# Designing an antibody Fv against a Deinococcus IS3/IS911 transposase

Target, the transposase or possibly one domain of it: MGKQRKVWSTDVKEAIVLSVLRGDLGVAEAARQHRVNESLIHTWKTQFLEAGRARLAGDRQDPGCHHPGTRE

Starting Fv: VH: QVQLVQSGAEVKKPGASVKVSCKASGYDFRKDTINWVRQAPGQGLEWMGWIWPLADDTNYAQKVQGRVTMTADTSTSTAYMDLRSLRSDDTAVYYCARRATTRGIAGLDVWGQGTTVTVSS VL: DIVMTQTPLSLSVTPGQPASISCKSSQSLVDSDGVNVLYWYLQKPGQPPQLLIYKVSNRFSGVPDRFSGSGSGTDFTLKISRVEAEDVGIYYCMQDRSAHYTFGQGTKVEIK

Predicted starting complex, target first:
Amino acid sequence: MGKQRKVWSTDVKEAIVLSVLRGDLGVAEAARQHRVNESLIHTWKTQFLEAGRARLAGDRQDPGCHHPGTRE
Amino acid sequence: QVQLVQSGAEVKKPGASVKVSCKASGYDFRKDTINWVRQAPGQGLEWMGWIWPLADDTNYAQKVQGRVTMTADTSTSTAYMDLRSLRSDDTAVYYCARRATTRGIAGLDVWGQGTTVTVSS
Amino acid sequence: DIVMTQTPLSLSVTPGQPASISCKSSQSLVDSDGVNVLYWYLQKPGQPPQLLIYKVSNRFSGVPDRFSGSGSGTDFTLKISRVEAEDVGIYYCMQDRSAHYTFGQGTKVEIK
């Protein structure tokens, strides 16, 4: 945990992840072009997909939020 | 059609500043970096840096670090390159160019027409 | 910065004859995905540069098939199978493997 870590907005993280998922950029290319570590892009991609899968499966496991929804 | 249109020629004295504009059309201006490349008379191409409008993030070549500021106005789809403390060896044609991010295509695929900047006493 | 070295710097070609331009980088241009990030641009007289070849061997839209690129690592070649009058200009290789993009010095191609 560095003292001067860069903070990326949600819009920036989403744009990078979607560009990789769509095949517009490889992970290495996205990392170079946007100055983001490859490991961090892999992390964001994993988080994005896991959150998306959780939402599609239902919202019982959503942290810090709403009443139970329809499952499955 | 993707297009980059630059501001007109400039004549400056040493020590002054110049701000070149690059207006983009035909694509999502926020998505792709705008790169600035200059070419002194009779010389090759020299990359100066890029701006990524979505992130408001920049990356400058070492040679111009500290003298250049690149900005973008997403409301007008216009990128700017501001070069300060001009010297005679800053005399060049300044190009803006988009870096492609479309699947399978990469590199500087669209270029502006160039802006001639002359620095002389 | 990665140094890009082109040879020759000038080339005079009889129309219809082939031309070959070498570009060598001071470091490998292979990224972690195994892609060689090397590009070729053509600057015709009085025009801005235009993208010709991306990622070593892929022709950009509208580029004739007489242009071909090859190479890997640190050694790259652009070939024109039959030079035409419209091919006159200065050819540049470029890398974006590092944070700072760099161009070769350029190769001027002209008709003799």
């Amino acid at each position: 945990m560095g003292k001067q870590r860069k903070v990326w907005s949600t819009d920036v993280k989403e744009a990078i992840v979607l560009s990789v998922l769509r095949g517009d950029l490889g992970v290495a290319e996205a990392a170079r072009q946007h100055r983001v570590n490859e490991s961090l892009i892999h992390t964001w991609k994993t988080q994005f997909l896991e959150a998306g899968r959780a939402r599609l499966a239902g919202d019982r496991q959503d942290p810090g939020c709403h009443h139970p929804g329809t499952r499955e | 059609q993707v297009q980059l249109v630059q501001s007109g020629a400039e004549v400056k004295k040493p020590g002054a500043s110049v701000k070149v504009s690059c207006k983009a059309s035909g694509y999502d201006f926020r998505k792709d970096t705008i790169n600035w490349v200059r070419q002194a008379p009779g010389q090759g191409l020299e990359w100066m840096g890029w701006i990524w409008p979505l992130a408001d993030d920049t990356n400058y070549a070492q040679k111009v670090q500290g003298r250049v500021t690149m900005t973008a106005d997403t409301s007008t789809s216009t990128a700017y390159m501001d070069l300060r403390s001009l010297r005679s060896d800053d005399t060049a044609v300044y190009y803006c160019a988009r870096r492609a991010t479309t699947r399978g295509i990469a590199g500087l695929d669209v270029w502006g027409q160039g802006t001639t900047v002359t620095v002389s006493s | 910065d990665i140094v890009m070295t082109q040879t020759p710097l000038s080339l005079s070609v009889t129309p219809g004859q082939p031309a070959s331009i070498s570009c060598k980088s001071s470091q490998s241009l292979v990224d972690s995905d195994g892609v060689n990030v090397l590009y070729w641009y053509l600057q015709k007289p009085g025009q801005p540069p235009q993208l010709l070849i991306y990622k070593v061997s892929n022709r950009f839209s509208g580029v004739p098939d007489r242009f071909s690129g090859s190479g890997s690592g640190t050694d790259f070649t652009l070939k024109i199978s039959r030079v035409e009058a419209e091919d006159v200009g200065i050819y540049y290789c470029m890398q974006d493997r590092s944070a700072h993009y760099t161009f070769g010095q350029g190769t001027k191609v002209e008709i003799k």

HC and LC mark the binder's heavy and light chains, each numbered sequentially; residues without a chain label belong to the target. All structures and outcomes here came from prediction, not measurement.

The site included a hydrophobic patch around V12 and I16, a loop carrying D24 and L25, and a helix presenting A28, E29, R32 and Q33, followed by R35. In the starting model, CDR-H2 covered the patch and R35, CDR-H3 reached the loop and Q33, and CDR-L1 lay against A28 and R32. Each candidate was built on the parent, the best design up to that point.

## CDR-H3 and the E29–Q33 helix

The first candidate combined HC T58E, HC R99S and LC D96E, and the modelled interaction got weaker. HC R99 had formed a salt bridge with E29 and both packed against and hydrogen-bonded to Q33, whereas serine only grazed Q33. The other swapped positions kept their backbone hydrogen bonds. Losing the arginine's reach was a plausible cause, though not an isolated one.

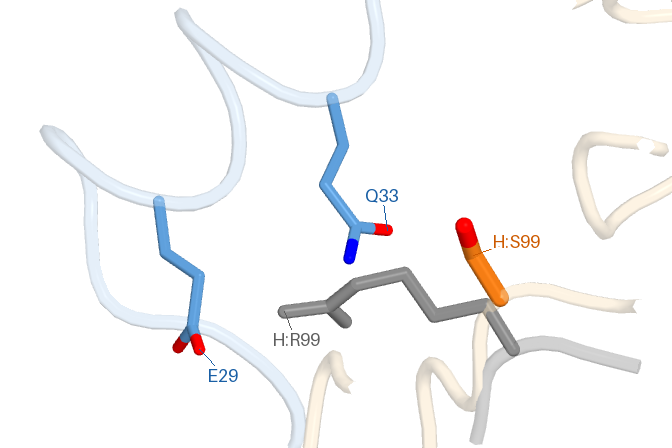
HC R99S beside E29 and Q33, with the old side chain gray, the new one orange and target residues blue. The close-ups each come from a single predicted structure, whose polar contacts are dashed; a bond that most other predictions lack is treated as absent in the text.

HC A106G alone left the modelled interaction about the same. Both alanine and glycine skimmed E29, suggesting that the methyl group contributed little. The parent was kept.

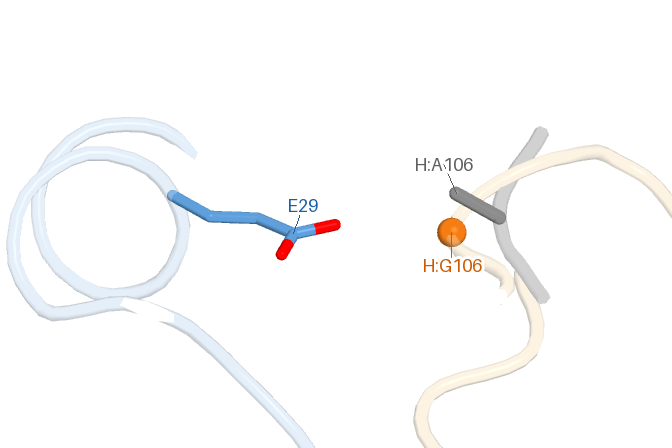
HC A106G beside E29.

With HC R99G, HC A100S and LC D33E, the predicted interaction weakened. Glycine gave up the arginine's hold on E29 and Q33, and HC S100 remained marginal. LC E33 still hydrogen-bonded to the backbone of V27 and A28, which pointed tentatively to HC R99G as the costly swap.

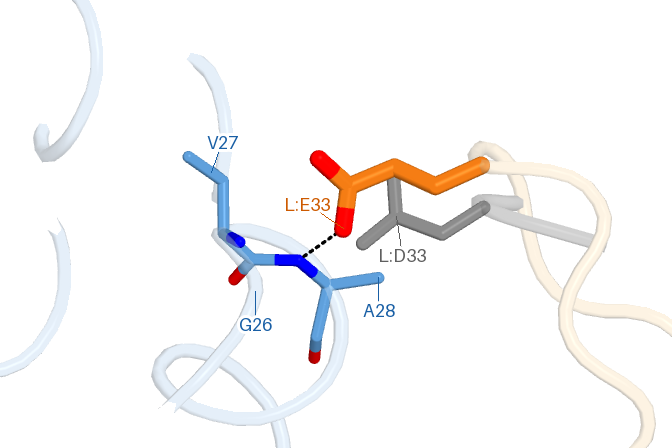
LC D33E with G26, V27 and A28.

## Around R32, R35 and the D24 loop

Swapping in HC T101N, HC T102S, LC D31L and LC S32F made the modelled interaction far weaker. In the parent, LC D31 paired with R32 and LC S32 hydrogen-bonded to E38, bonds that leucine and phenylalanine side chains cannot make. The candidate could not be placed reliably, so this explanation rested on chemistry alone.

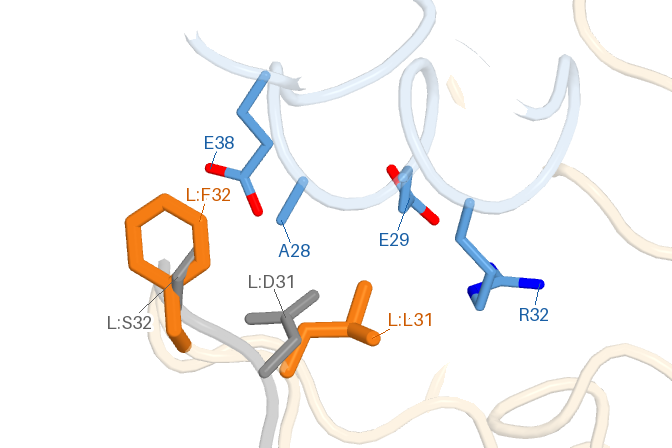
LC D31L and LC S32F near A28, R32 and E38.

A candidate carrying HC D57W, HC N59Y, HC R99Y and LC V37D was also predicted to interact far more weakly. It removed the charges that linked HC D57 to K6 and R35, and HC R99 to E29, while adding bulky rings. No dependable pose emerged to distinguish lost charge pairing from crowding.

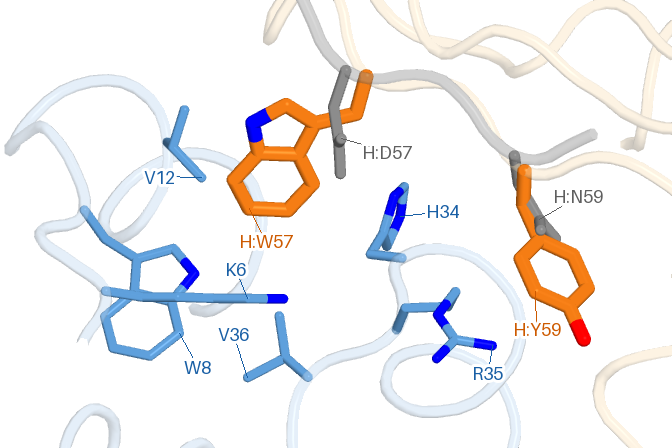
HC D57W and HC N59Y near K6, H34 and R35.

HC T101I, HC T102Y, HC R103L and LC D31I together greatly weakened the modelled interaction. The new contacts were too uncertain to read. Isoleucine could not have kept the salt bridge from LC D31 to R32, but a more hydrophobic CDR-H3 beside D24 may also have hurt.

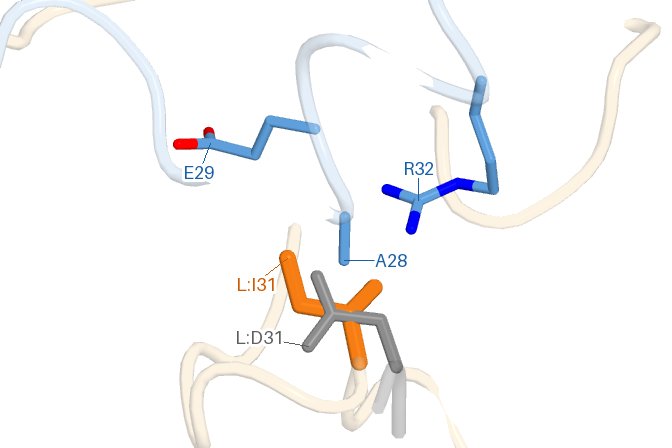
LC D31I with A28, E29 and R32.

The single swap LC R97K made no appreciable difference to the predicted interaction and was not retained. Either residue offered a positive charge at the fringe of the site, scarcely reaching R32.

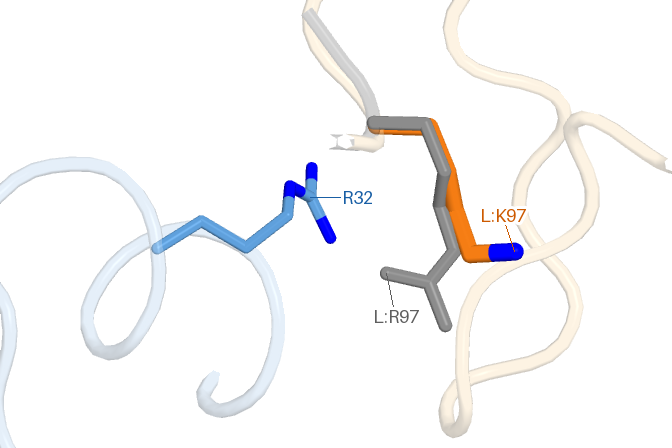
LC R97K beside R32.

Next came HC T101R, HC R103K and LC D31S, which weakened the modelled interaction. HC R101 lay against D24 where threonine had met L25, while HC K103 preserved the backbone bond to D24. LC S31 lost the R32 salt bridge, and nearby LC D33 lost its bonds to V27 and A28. A loosened CDR-L1 probably contributed.

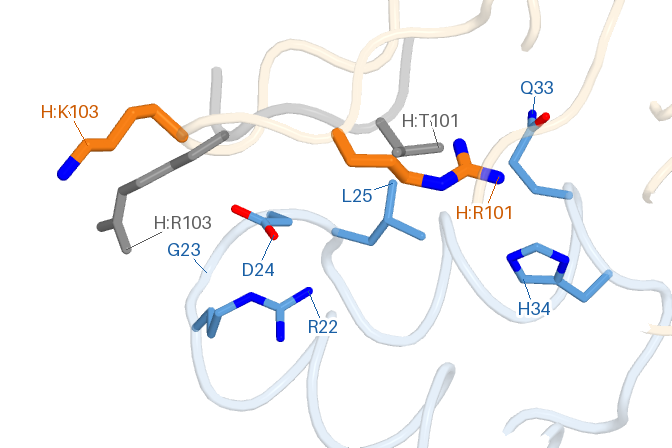
HC T101R and HC R103K near G23, D24 and L25.

After HC T58Q, the modelled interaction was essentially unchanged, and the parent stayed. This position bonded to R35 through its backbone, which glutamine supplied just as threonine had.

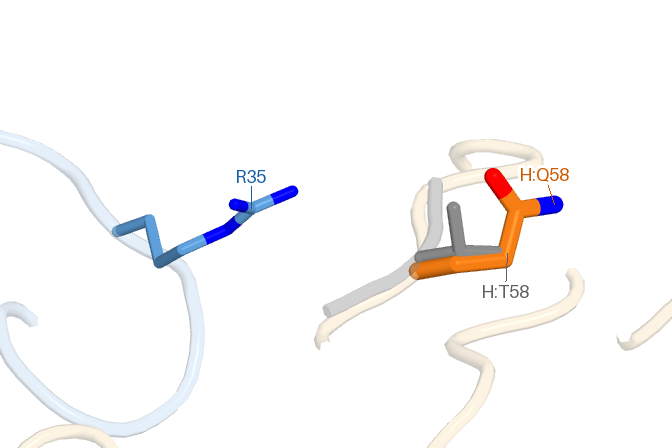
HC T58Q beside R35.

Combining HC N59F, HC T101S, HC A106G and LC V30L made the modelled interaction stronger, and this candidate became the parent. HC F59 rested against R35 as asparagine had, and HC S101 kept the contact with L25. LC L30 made no consistent contact, although LC D33 now also met G26. An aromatic ring can pair well with arginine, so HC N59F may have helped, but only HC A106G had been tested alone, with little effect.

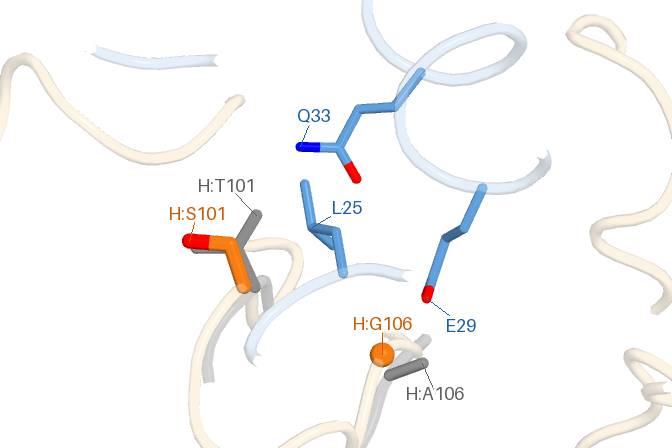
HC T101S and HC A106G with L25, E29 and Q33.

## CDR-H2 and the light-chain loops along the helix

HC W50K, on its own, strengthened the predicted interaction and was carried forward. Tryptophan had leaned on R35, whereas lysine hydrogen-bonded to the backbone of Q33. Carbonyls near a helix's C-terminal end often lack partners, which may explain why a flexible, positively charged donor suited this spot.

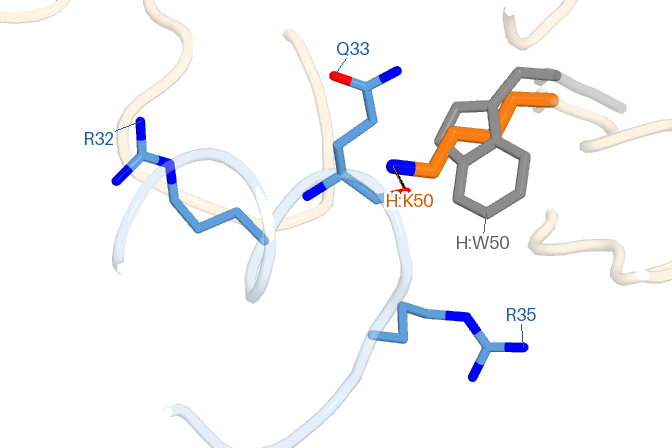
HC W50K with R32, Q33 and R35.

The set HC K50N, HC S101R and LC D33Y left the modelled interaction far weaker. The shorter asparagine lost the bond to Q33, and arginine again gave up L25. LC Y33 traded the backbone bonds with V27 and A28 for a bond to H42. HC K31 and HC G104 also let go of D24, so the damage appeared widespread.

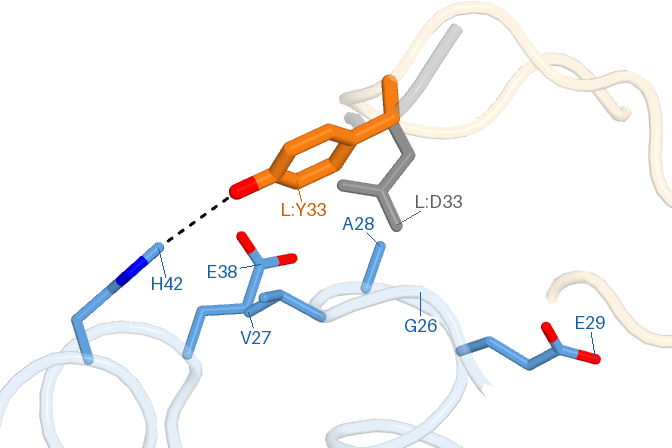
LC D33Y near V27, A28 and H42.

With HC R99L, LC S32R, LC D33Q and LC K55A, the predicted interaction became much weaker. LC R32 gained a salt bridge to E38, but E29 lost its partners HC R99 and LC K55. LC Q33 bonded to A28 but no longer to V27, and CDR-H3 lost its backbone bonds to D24 and its packing against L25. The gains apparently could not offset these losses.

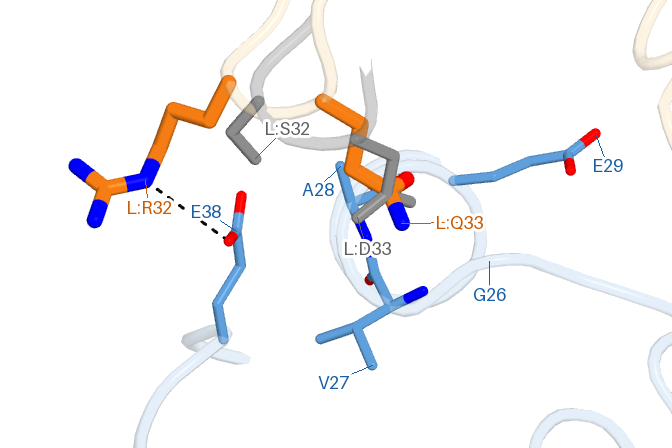
LC D33Q and LC S32R near V27, A28 and E38.

HC T58D, LC S98G and LC Y101D gave a stronger modelled interaction and a new parent. Their own contacts did not explain it: HC D58 lost the backbone bond to R35, and neither new LC residue steadily touched the target. Elsewhere, HC K50 now bonded to the backbone of R32 and packed against R35, and the HC A100 backbone bonded to Q33. HC R99 lost its E29 salt bridge and Q33 hydrogen bond but stayed against Q33. The benefit may have been indirect, and no single swap could be credited.

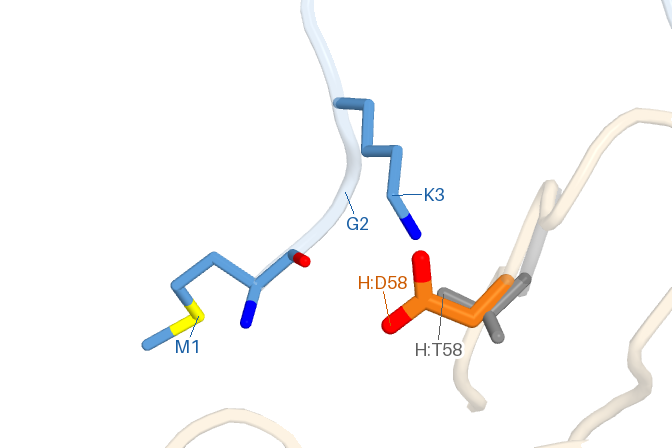
HC T58D with M1, G2 and K3.

## The D24 loop and the V12 patch

With HC G104A, the modelled interaction held about level, and the swap was dropped. The backbone-to-backbone hydrogen bond with D24 persisted, and the added methyl group brought no new contact.

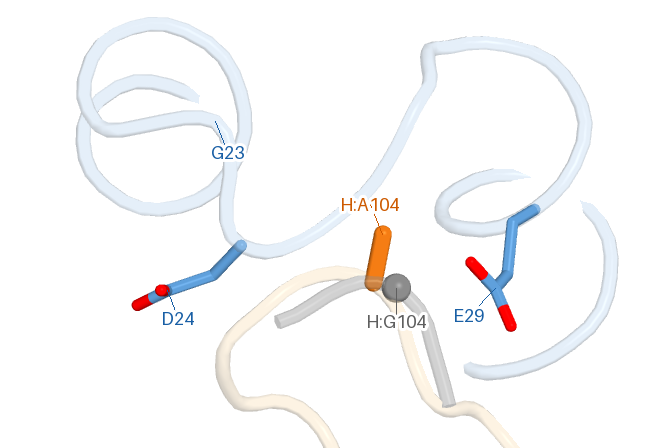
HC G104A with G23, D24 and E29.

A candidate with HC L54I, HC D56N, HC T102S and LC R97K weakened the predicted interaction. HC I54 kept D11 but lost V12, perhaps because isoleucine branches closer to the backbone than leucine. HC S102 only brushed D24, where threonine had packed against it. The other swapped positions had little or no contact, so reduced packing was a reasonable but unproven explanation.

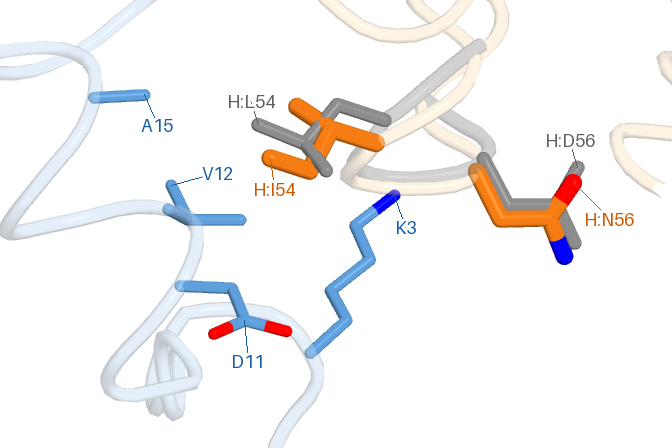
HC L54I and HC D56N near D11, V12 and A15.

## The whole interface

The best design carried HC W50K, T58D, N59F, T101S and A106G, together with LC V30L, S98G and Y101D. Its modelled interaction was far stronger than that of the starting Fv, and its interface was predicted with confidence.

Final Fv: VH: QVQLVQSGAEVKKPGASVKVSCKASGYDFRKDTINWVRQAPGQGLEWMGKIWPLADDDFYAQKVQGRVTMTADTSTSTAYMDLRSLRSDDTAVYYCARRASTRGIGGLDVWGQGTTVTVSS VL: DIVMTQTPLSLSVTPGQPASISCKSSQSLLDSDGVNVLYWYLQKPGQPPQLLIYKVSNRFSGVPDRFSGSGSGTDFTLKISRVEAEDVGIYYCMQDRGAHDTFGQGTKVEIK

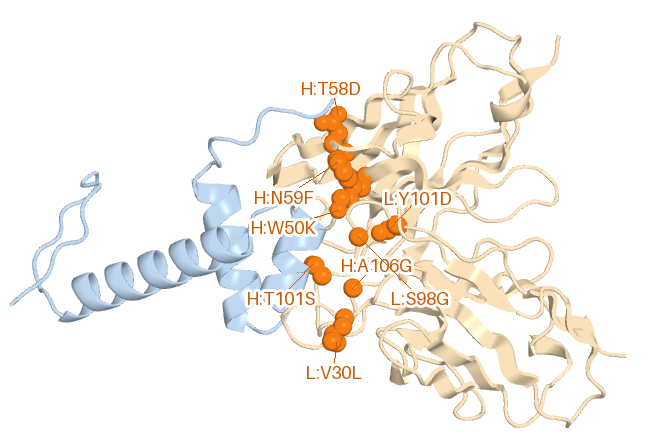
The final complex, with the target pale blue, the binder pale orange and side chains that differ from the start as orange spheres.

The predictions favored lysine at HC 50, reaching the backbone at the helix end, and this was the only gain traced to a single swap. Around it, the best model held R35 with acidic HC D57 and aromatic HC F59, and covered the V12 patch with hydrophobic HC W52 and HC L54. Along the helix, it used short acids at LC 31 for R32 and LC 33 for the V27–A28 backbone, with LC K55 opposite E29 and the long HC R99 against Q33. At the loop, a small residue at HC 101 met L25, while HC K31, HC T102 and the HC G104 backbone held D24.

The predictions disfavored replacing HC R99, LC D31 or LC D33, putting arginine at HC 101, and exchanging charged contacts for bulky or hydrophobic side chains, although each warning came from combined swaps. Mild single swaps at the fringe, or where only the backbone made contact, changed little.